# Designing a minibinder for a DUF3247 protein

The target is a DUF3247 domain-containing protein from Rhodanobacteraceae.

Target sequence: MSKQAPRICTTDADVGRLETLISQLPAHGRVVLSLRNGTTYTGVVKVRASTQVFRDPQGEEGINAVITLESPAAPHGAWNLWLDQVEHVEHLDSGLGGEN

Starting binder: SSYFAKTLKIVKKMLREMGFDVDSVDFKSKKGVEKYLSAAKSLRESLKKMLESSEDPEDIEEMLYVVDFMIEEAKDLLKRLQ

Folding the sequences together gives this model.
Amino acid sequence: MSKQAPRICTTDADVGRLETLISQLPAHGRVVLSLRNGTTYTGVVKVRASTQVFRDPQGEEGINAVITLESPAAPHGAWNLWLDQVEHVEHLDSGLGGEN
Amino acid sequence: SSYFAKTLKIVKKMLREMGFDVDSVDFKSKKGVEKYLSAAKSLRESLKKMLESSEDPEDIEEMLYVVDFMIEEAKDLLKRLQ
């Protein structure tokens, strides 16, 4: 069964942007993701994402990636997000835990 | 990673033993998130004391990592709630 995505990236520029985002999202990283629609998601990266081939609803092949963020605030414990919709990555603090 | 999810389950059990049920928190409510933050801070202090006398600090450090994230998440949510 071919993998499906709601959208795909087909240009070198768009695929390069996906790869740049992936480099900012190491496993166990604590991040806030801002999506193009203005929504933000906070969580801990479960596993490093990878670009994969998907088919869109029209049957065209292209590239996308899914990032999984674990969070107590998320339904079922995690957010699953398509990286083509991510605009910005903010890192909460890789070296500082806890309250100040 | 799978360690975050497994450790989160343990942290939730510890909070429940302290009288706080994470699974009942309304994360859209300022009061709900404030109670969550307060409970997470209380557990952090208990874990720090356990760490001082622990024979197996790695498990406690993993729990502290998760609790520290819960505190950061709660602070971020409070900034966004009205």
């Amino acid at each position: 069964m071919s993998k499906q995505a709601p959208r795909i990236c087909t240009t070198d520029a768009d695929v390069g942007r996906l790869e740049t985002l992936i480099s900012q999202l190491p496993a166990h990283g604590r991040v806030v993701l801002s999506l193009r629609n203005g929504t933000t998601y906070t969580g801990v990266v479960k596993v490093r994402a990878s670009t994969q081939v998907f088919r869109d609803p029209q049957g065209e092949e292209g590239i996308n990636a899914v990032i999984t963020l674990e969070s107590p605030a998320a339904p079922h414990g995690a957010w699953n997000l398509w990286l083509d919709q991510v605009e910005h990555v903010e890192h909460l603090d890789s070296g500082l835990g806890g309250e100040n | 990673s799978s360690y975050f999810a497994k450790t989160l389950k343990i942290v939730k059990k510890m909070l429940r033993e302290m009288g706080f049920d994470v699974d009942s928190v309304d994360f859209k409510s300022k009061k709900g998130v404030e109670k969550y933050l307060s409970a997470a801070k209380s557990l952090r202090e208990s874990l720090k004391k356990m760490l001082e006398s622990s024979e197996d600090p790695e498990d406690i450090e993993e729990m502290l990592y998760v609790v520290d994230f819960m505190i950061e998440e709660a602070k971020d949510l409070l900034k966004r709630l009205q």

All structures and binding effects here come from prediction, not laboratory testing.

## M18->E/E73->Q/K75->R

What is the expected binding outcome of M18->E/E73->Q/K75->R? Probably much improved, and this mutant becomes the running best. In helix 3, Q73 keeps the glutamate's hydrogen bond to target S71 and adds packing against T42. R75 keeps the salt bridge to target E99 and now packs against it too. Position 18, in helix 1, has no lasting contact either way, and binder Y65 loses its hydrogen bond to target H28's backbone. Closer packing may explain the gain, but no swap is isolated.

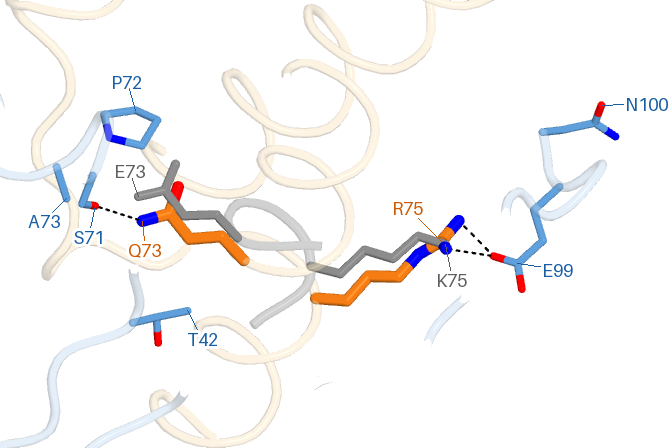
E73->Q/K75->R near target T42, S71 and E99, with old side chains gray, new ones orange and target residues blue. Here and below, any dashes link polar atoms that lie close in one sampled model; only those that persist from model to model count as bonds in the text.

## F27->R/F69->Y/Q73->R

Would F27->R/F69->Y/Q73->R bind better or worse than the running best? Far worse, by prediction, with no reliable placement on the target. Loop residue F27 normally rests on target P72 and A73. In helix 3, F69 covers target R30, T42, G43, V44 and P72, while Q73 bonds to S71. Adding charge or a hydroxyl could spoil any of these fits.

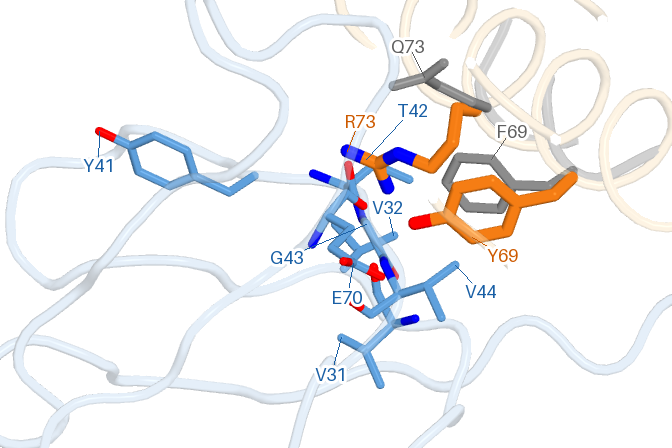
F69->Y/Q73->R, overlaid on the earlier pose, near target T42, G43 and V44.

## A5->L

Is binding preserved, improved or reduced following A5->L? It is predicted to be preserved, and the running best stands. Alanine in helix 1 only grazes target E70, whereas the longer leucine packs against E70 and G77. The added contact brings no clear benefit by itself.

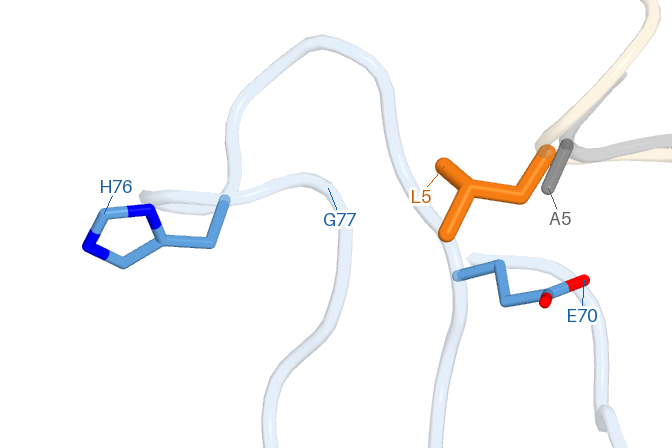
A5->L beside target E70, H76 and G77.

## K12->N

What is the expected outcome of K12->N? Probably much weaker binding, and the complex cannot be modelled with confidence. K12, in helix 1, only brushes target P72, which hardly explains the loss. Asparagine's low helix propensity may contribute.

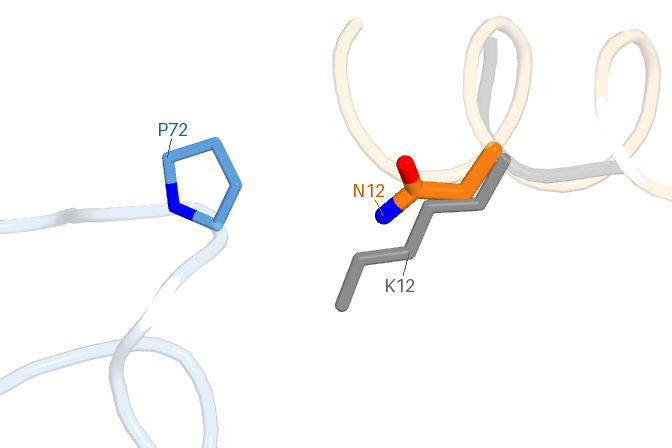
K12->N, overlaid on the earlier pose, near target P72.

## R75->H/R80->D

Would R75->H/R80->D bind better or worse? The prediction is far worse. These helix 3 arginines form salt bridges to the target, R75 with E99 and R80 with E90, and R80 also packs against T40. Neither replacement holds a contact, plausibly because both are shorter and lack arginine's dependable positive charge.

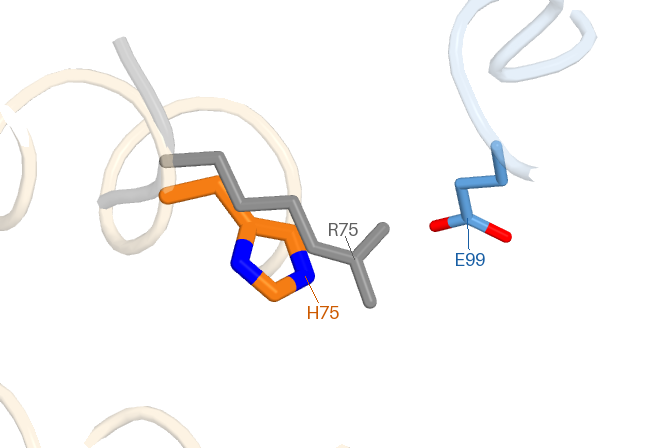
R75->H beside target E99.

## R44->A

Is binding preserved, improved or reduced following R44->A? Preserved, in the model, and the swap is not adopted. Neither side chain at this helix 2 position engages the target steadily. Elsewhere, binder D68 gains a salt bridge to target R30, while binder R75 stops packing against target E99.

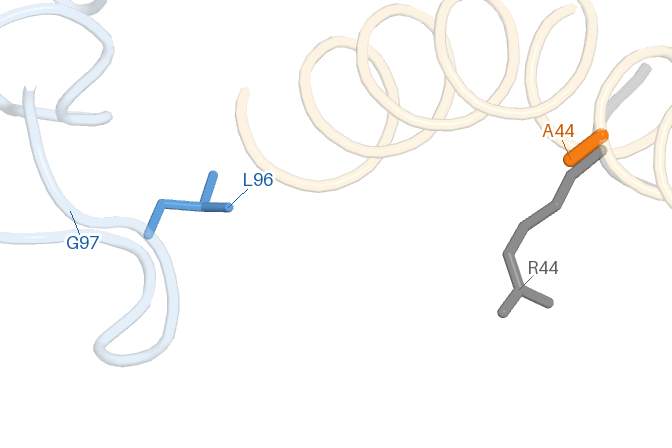
R44->A near target L96 and G97.

## K41->Y/E72->Y

What should K41->Y/E72->Y do to binding? Probably diminish it greatly. K41, in helix 2, packs against target N100 and hydrogen bonds to its backbone, while Y41 holds no contact. In helix 3, Y72 trades a salt bridge to target R30 and packing on S94 for packing on L92. Binder R75 also loses its packing on target E99. The new ring contact seems a poor exchange for the polar ones.

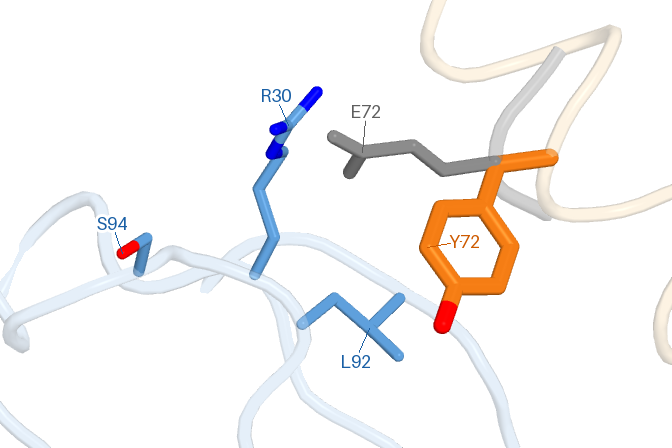
E72->Y among target R30, L92 and S94.

## R80->L

Would R80->L bind better or worse than the running best? It is predicted to be far worse, with no trustworthy pose. Near the end of helix 3, arginine lies against target T40 and pairs with E90. Leucine, like the aspartate tried earlier, lacks both its reach and its positive charge, suggesting that one or both matter in this design.

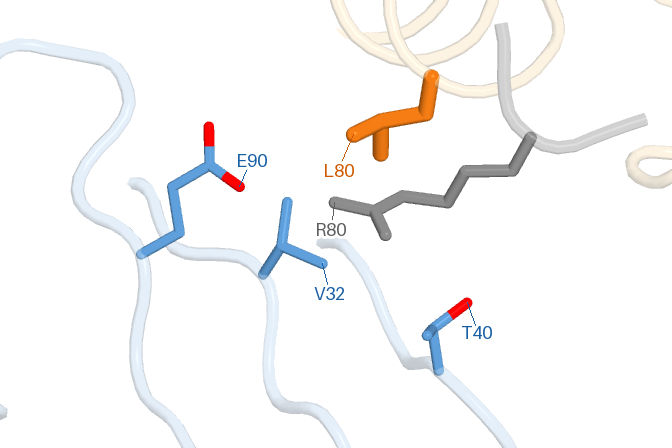
R80->L near target V32, T40 and E90.

## F4->Y/F27->V/R75->S

Is binding preserved, improved or reduced following F4->Y/F27->V/R75->S? Sharply reduced, by prediction, and the binder's position becomes uncertain. F4 in helix 1 normally lies against target V44 and E70, loop residue F27 against P72 and A73, and R75 in helix 3 pairs with E99. The added hydroxyl, missing ring or lost charge could each be responsible.

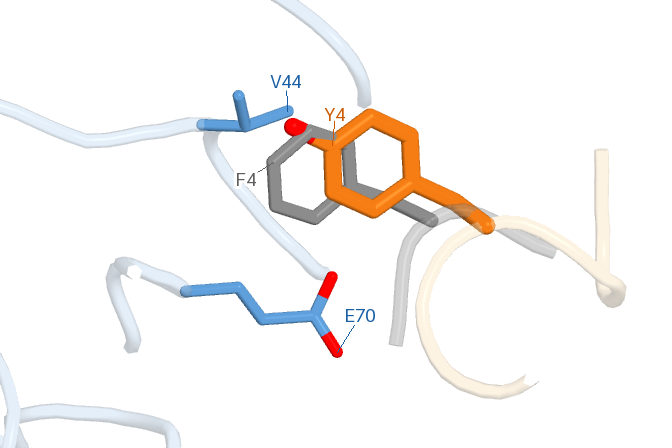
F4->Y, overlaid on the earlier pose, beside target V44 and E70.

## A5->L/Y65->F

What is the expected outcome of A5->L/Y65->F? Probably improved binding, and both swaps enter the running best. L5 again reaches target E70 and G77. In helix 3, F65 keeps tyrosine's packing against target R30 and adds V44. Since A5->L alone changed little, the gain likely comes from Y65->F or the pairing. Without its hydroxyl, the ring may sit more comfortably against the nonpolar valine.

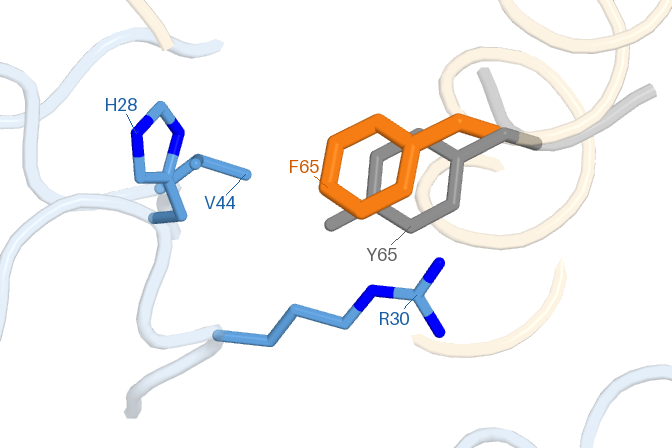
Y65->F beside target H28, R30 and V44.

## F65->V/F69->Y/E72->L

Would F65->V/F69->Y/E72->L bind better or worse? Far worse in the model, which finds no convincing arrangement. All three helix 3 residues normally touch target R30, and both rings also cover V44. E72 supplies the salt bridge to R30 and a hydrogen bond to target S94's backbone, neither possible for leucine. F69->Y again accompanies a large loss, but never appears alone.

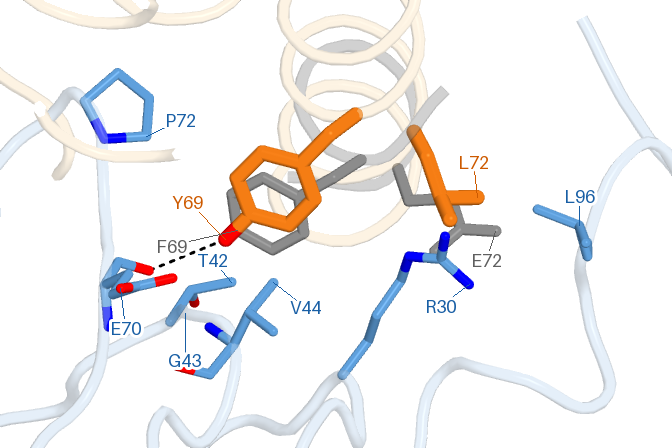
F69->Y/E72->L near target R30, T42, V44 and P72.

## V22->N

Is binding preserved, improved or reduced following V22->N? It is predicted to be greatly reduced. This loop valine only skims target P72. Asparagine gains a hydrogen bond to that proline's backbone, and binder Y36 begins packing against it too, so the contacts do not explain the decline. Valine may help support the binder's own fold.

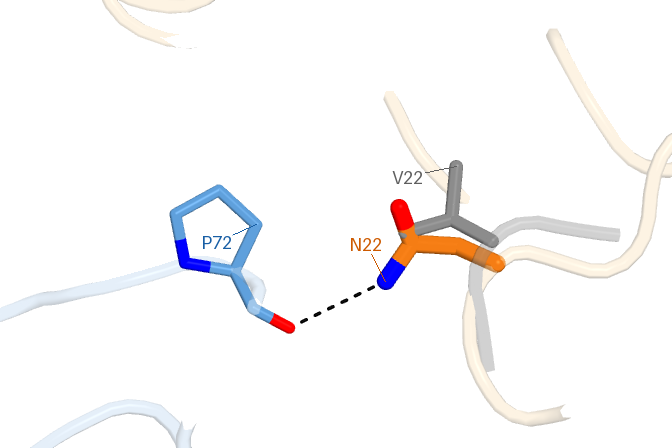
V22->N beside target P72.

## L5->V/F27->Y

What is the expected outcome of L5->V/F27->Y? Probably diminished binding. The shorter V5 in helix 1 keeps target E70 but loses G77, and Y27 in the loop keeps target A73 but loses P72. Binder D68 and E72 gain packing on target L96, as does binder M70 on target P72, while binder D76 loses its hydrogen bond to target T42. The gains apparently fail to offset the losses.

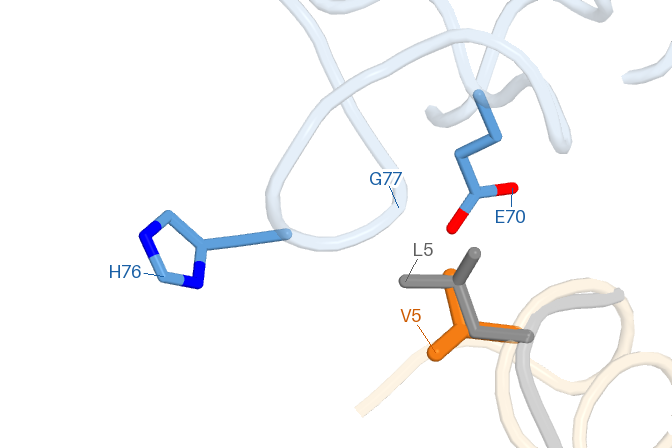
L5->V beside target E70, H76 and G77.

## D76->Y

Would D76->Y bind better or worse than the running best? Better, by prediction, and it is carried forward. The helix 3 aspartate hydrogen bonds to target T42 and touches L92, but sits near the like-charged E90. Tyrosine removes that charge and spreads across target V32, T42 and L92, probably suiting this largely nonpolar patch. Binder Q73 switches from packing on T42 to hydrogen bonding with it. Binder R80 loses its salt bridge to target E90, so that pairing appears dispensable here.

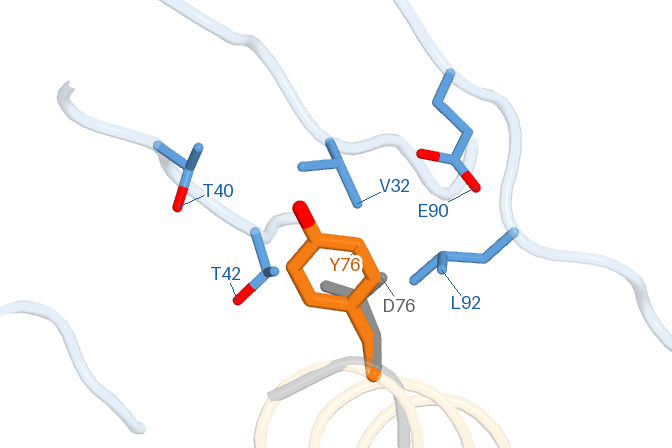
D76->Y among target V32, T42, E90 and L92.

## F4->I/Y36->S/R44->I

Is binding preserved, improved or reduced following F4->I/Y36->S/R44->I? Greatly reduced, in the model, with no dependable pose. Helix 1 gives up the ring that lies against target V44 and E70. In helix 2, Y36 only grazes target P72, and R44 only grazes L96 and E99. F4->I is the natural suspect, though the other swaps could unsettle the binder itself.

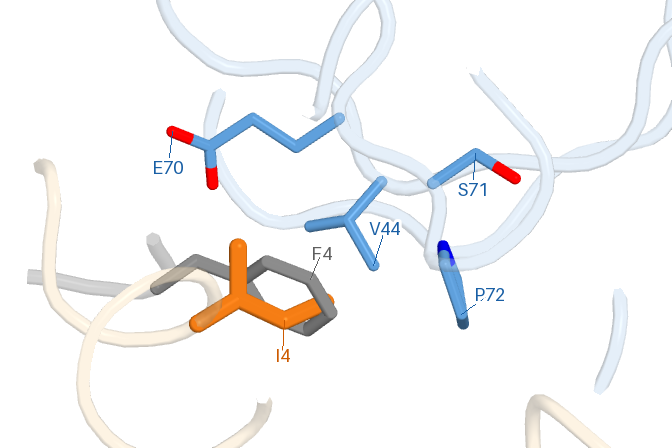
F4->I near target V44, E70, S71 and P72.

## R44->A/Q73->E

What is the expected outcome of R44->A/Q73->E? Probably much weaker binding. A44 in helix 2 loses arginine's marginal contacts, while E73 in helix 3 keeps the hydrogen bonds to target T42 and S71. Binder F69 trades target L92 for S71. These small shifts explain little. R44->A was tolerated in an earlier design, so suspicion falls on E73, whose charge may be costly to bury.

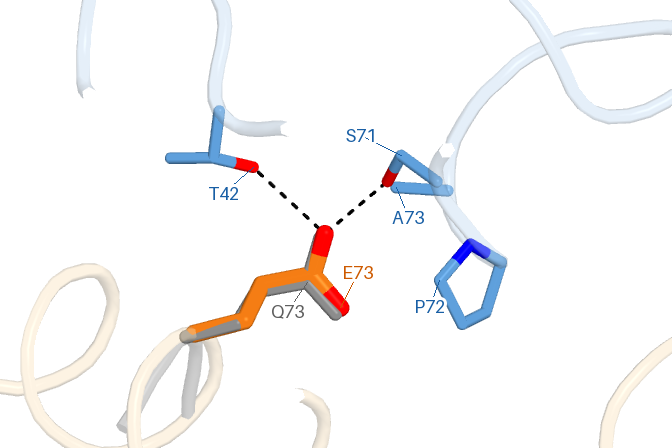
Q73->E beside target T42, S71, P72 and A73.

## What this target wants

The best design carries A5->L/M18->E/Y65->F/E73->Q/K75->R/D76->Y. It has a confidently modelled interface and is predicted to bind far better than the start.

Final binder: SSYFLKTLKIVKKMLREEGFDVDSVDFKSKKGVEKYLSAAKSLRESLKKMLESSEDPEDIEEMLFVVDFMIEQARYLLKRLQ

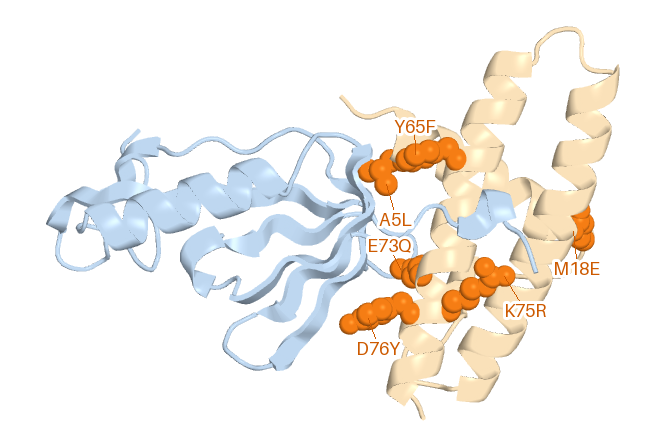
The final complex, with the target pale blue, the binder pale orange and changed side chains as orange spheres.

The predictions favor an aromatic face on helix 3: F65 against target R30 and V44, F69 across T42 to V44 and P72, and Y76 over V32, T42 and L92. Between the rings, a neutral Q73 hydrogen bonds to target T42 and S71, while binder D68 and E72 rest against target L96. From helix 1 and the loop, nonpolar side chains complete the interface: F4 on target V44, L5 on E70 and G77, and L8 and F27 on P72.

The predictions argue against acidic residues at binder position 76 and probably 73, and against shrinking or hydroxylating the phenylalanines, although those swaps came only in combination. They also favor keeping binder K12, V22 and R80, where single swaps prove costly despite few or no lasting contacts in the final design.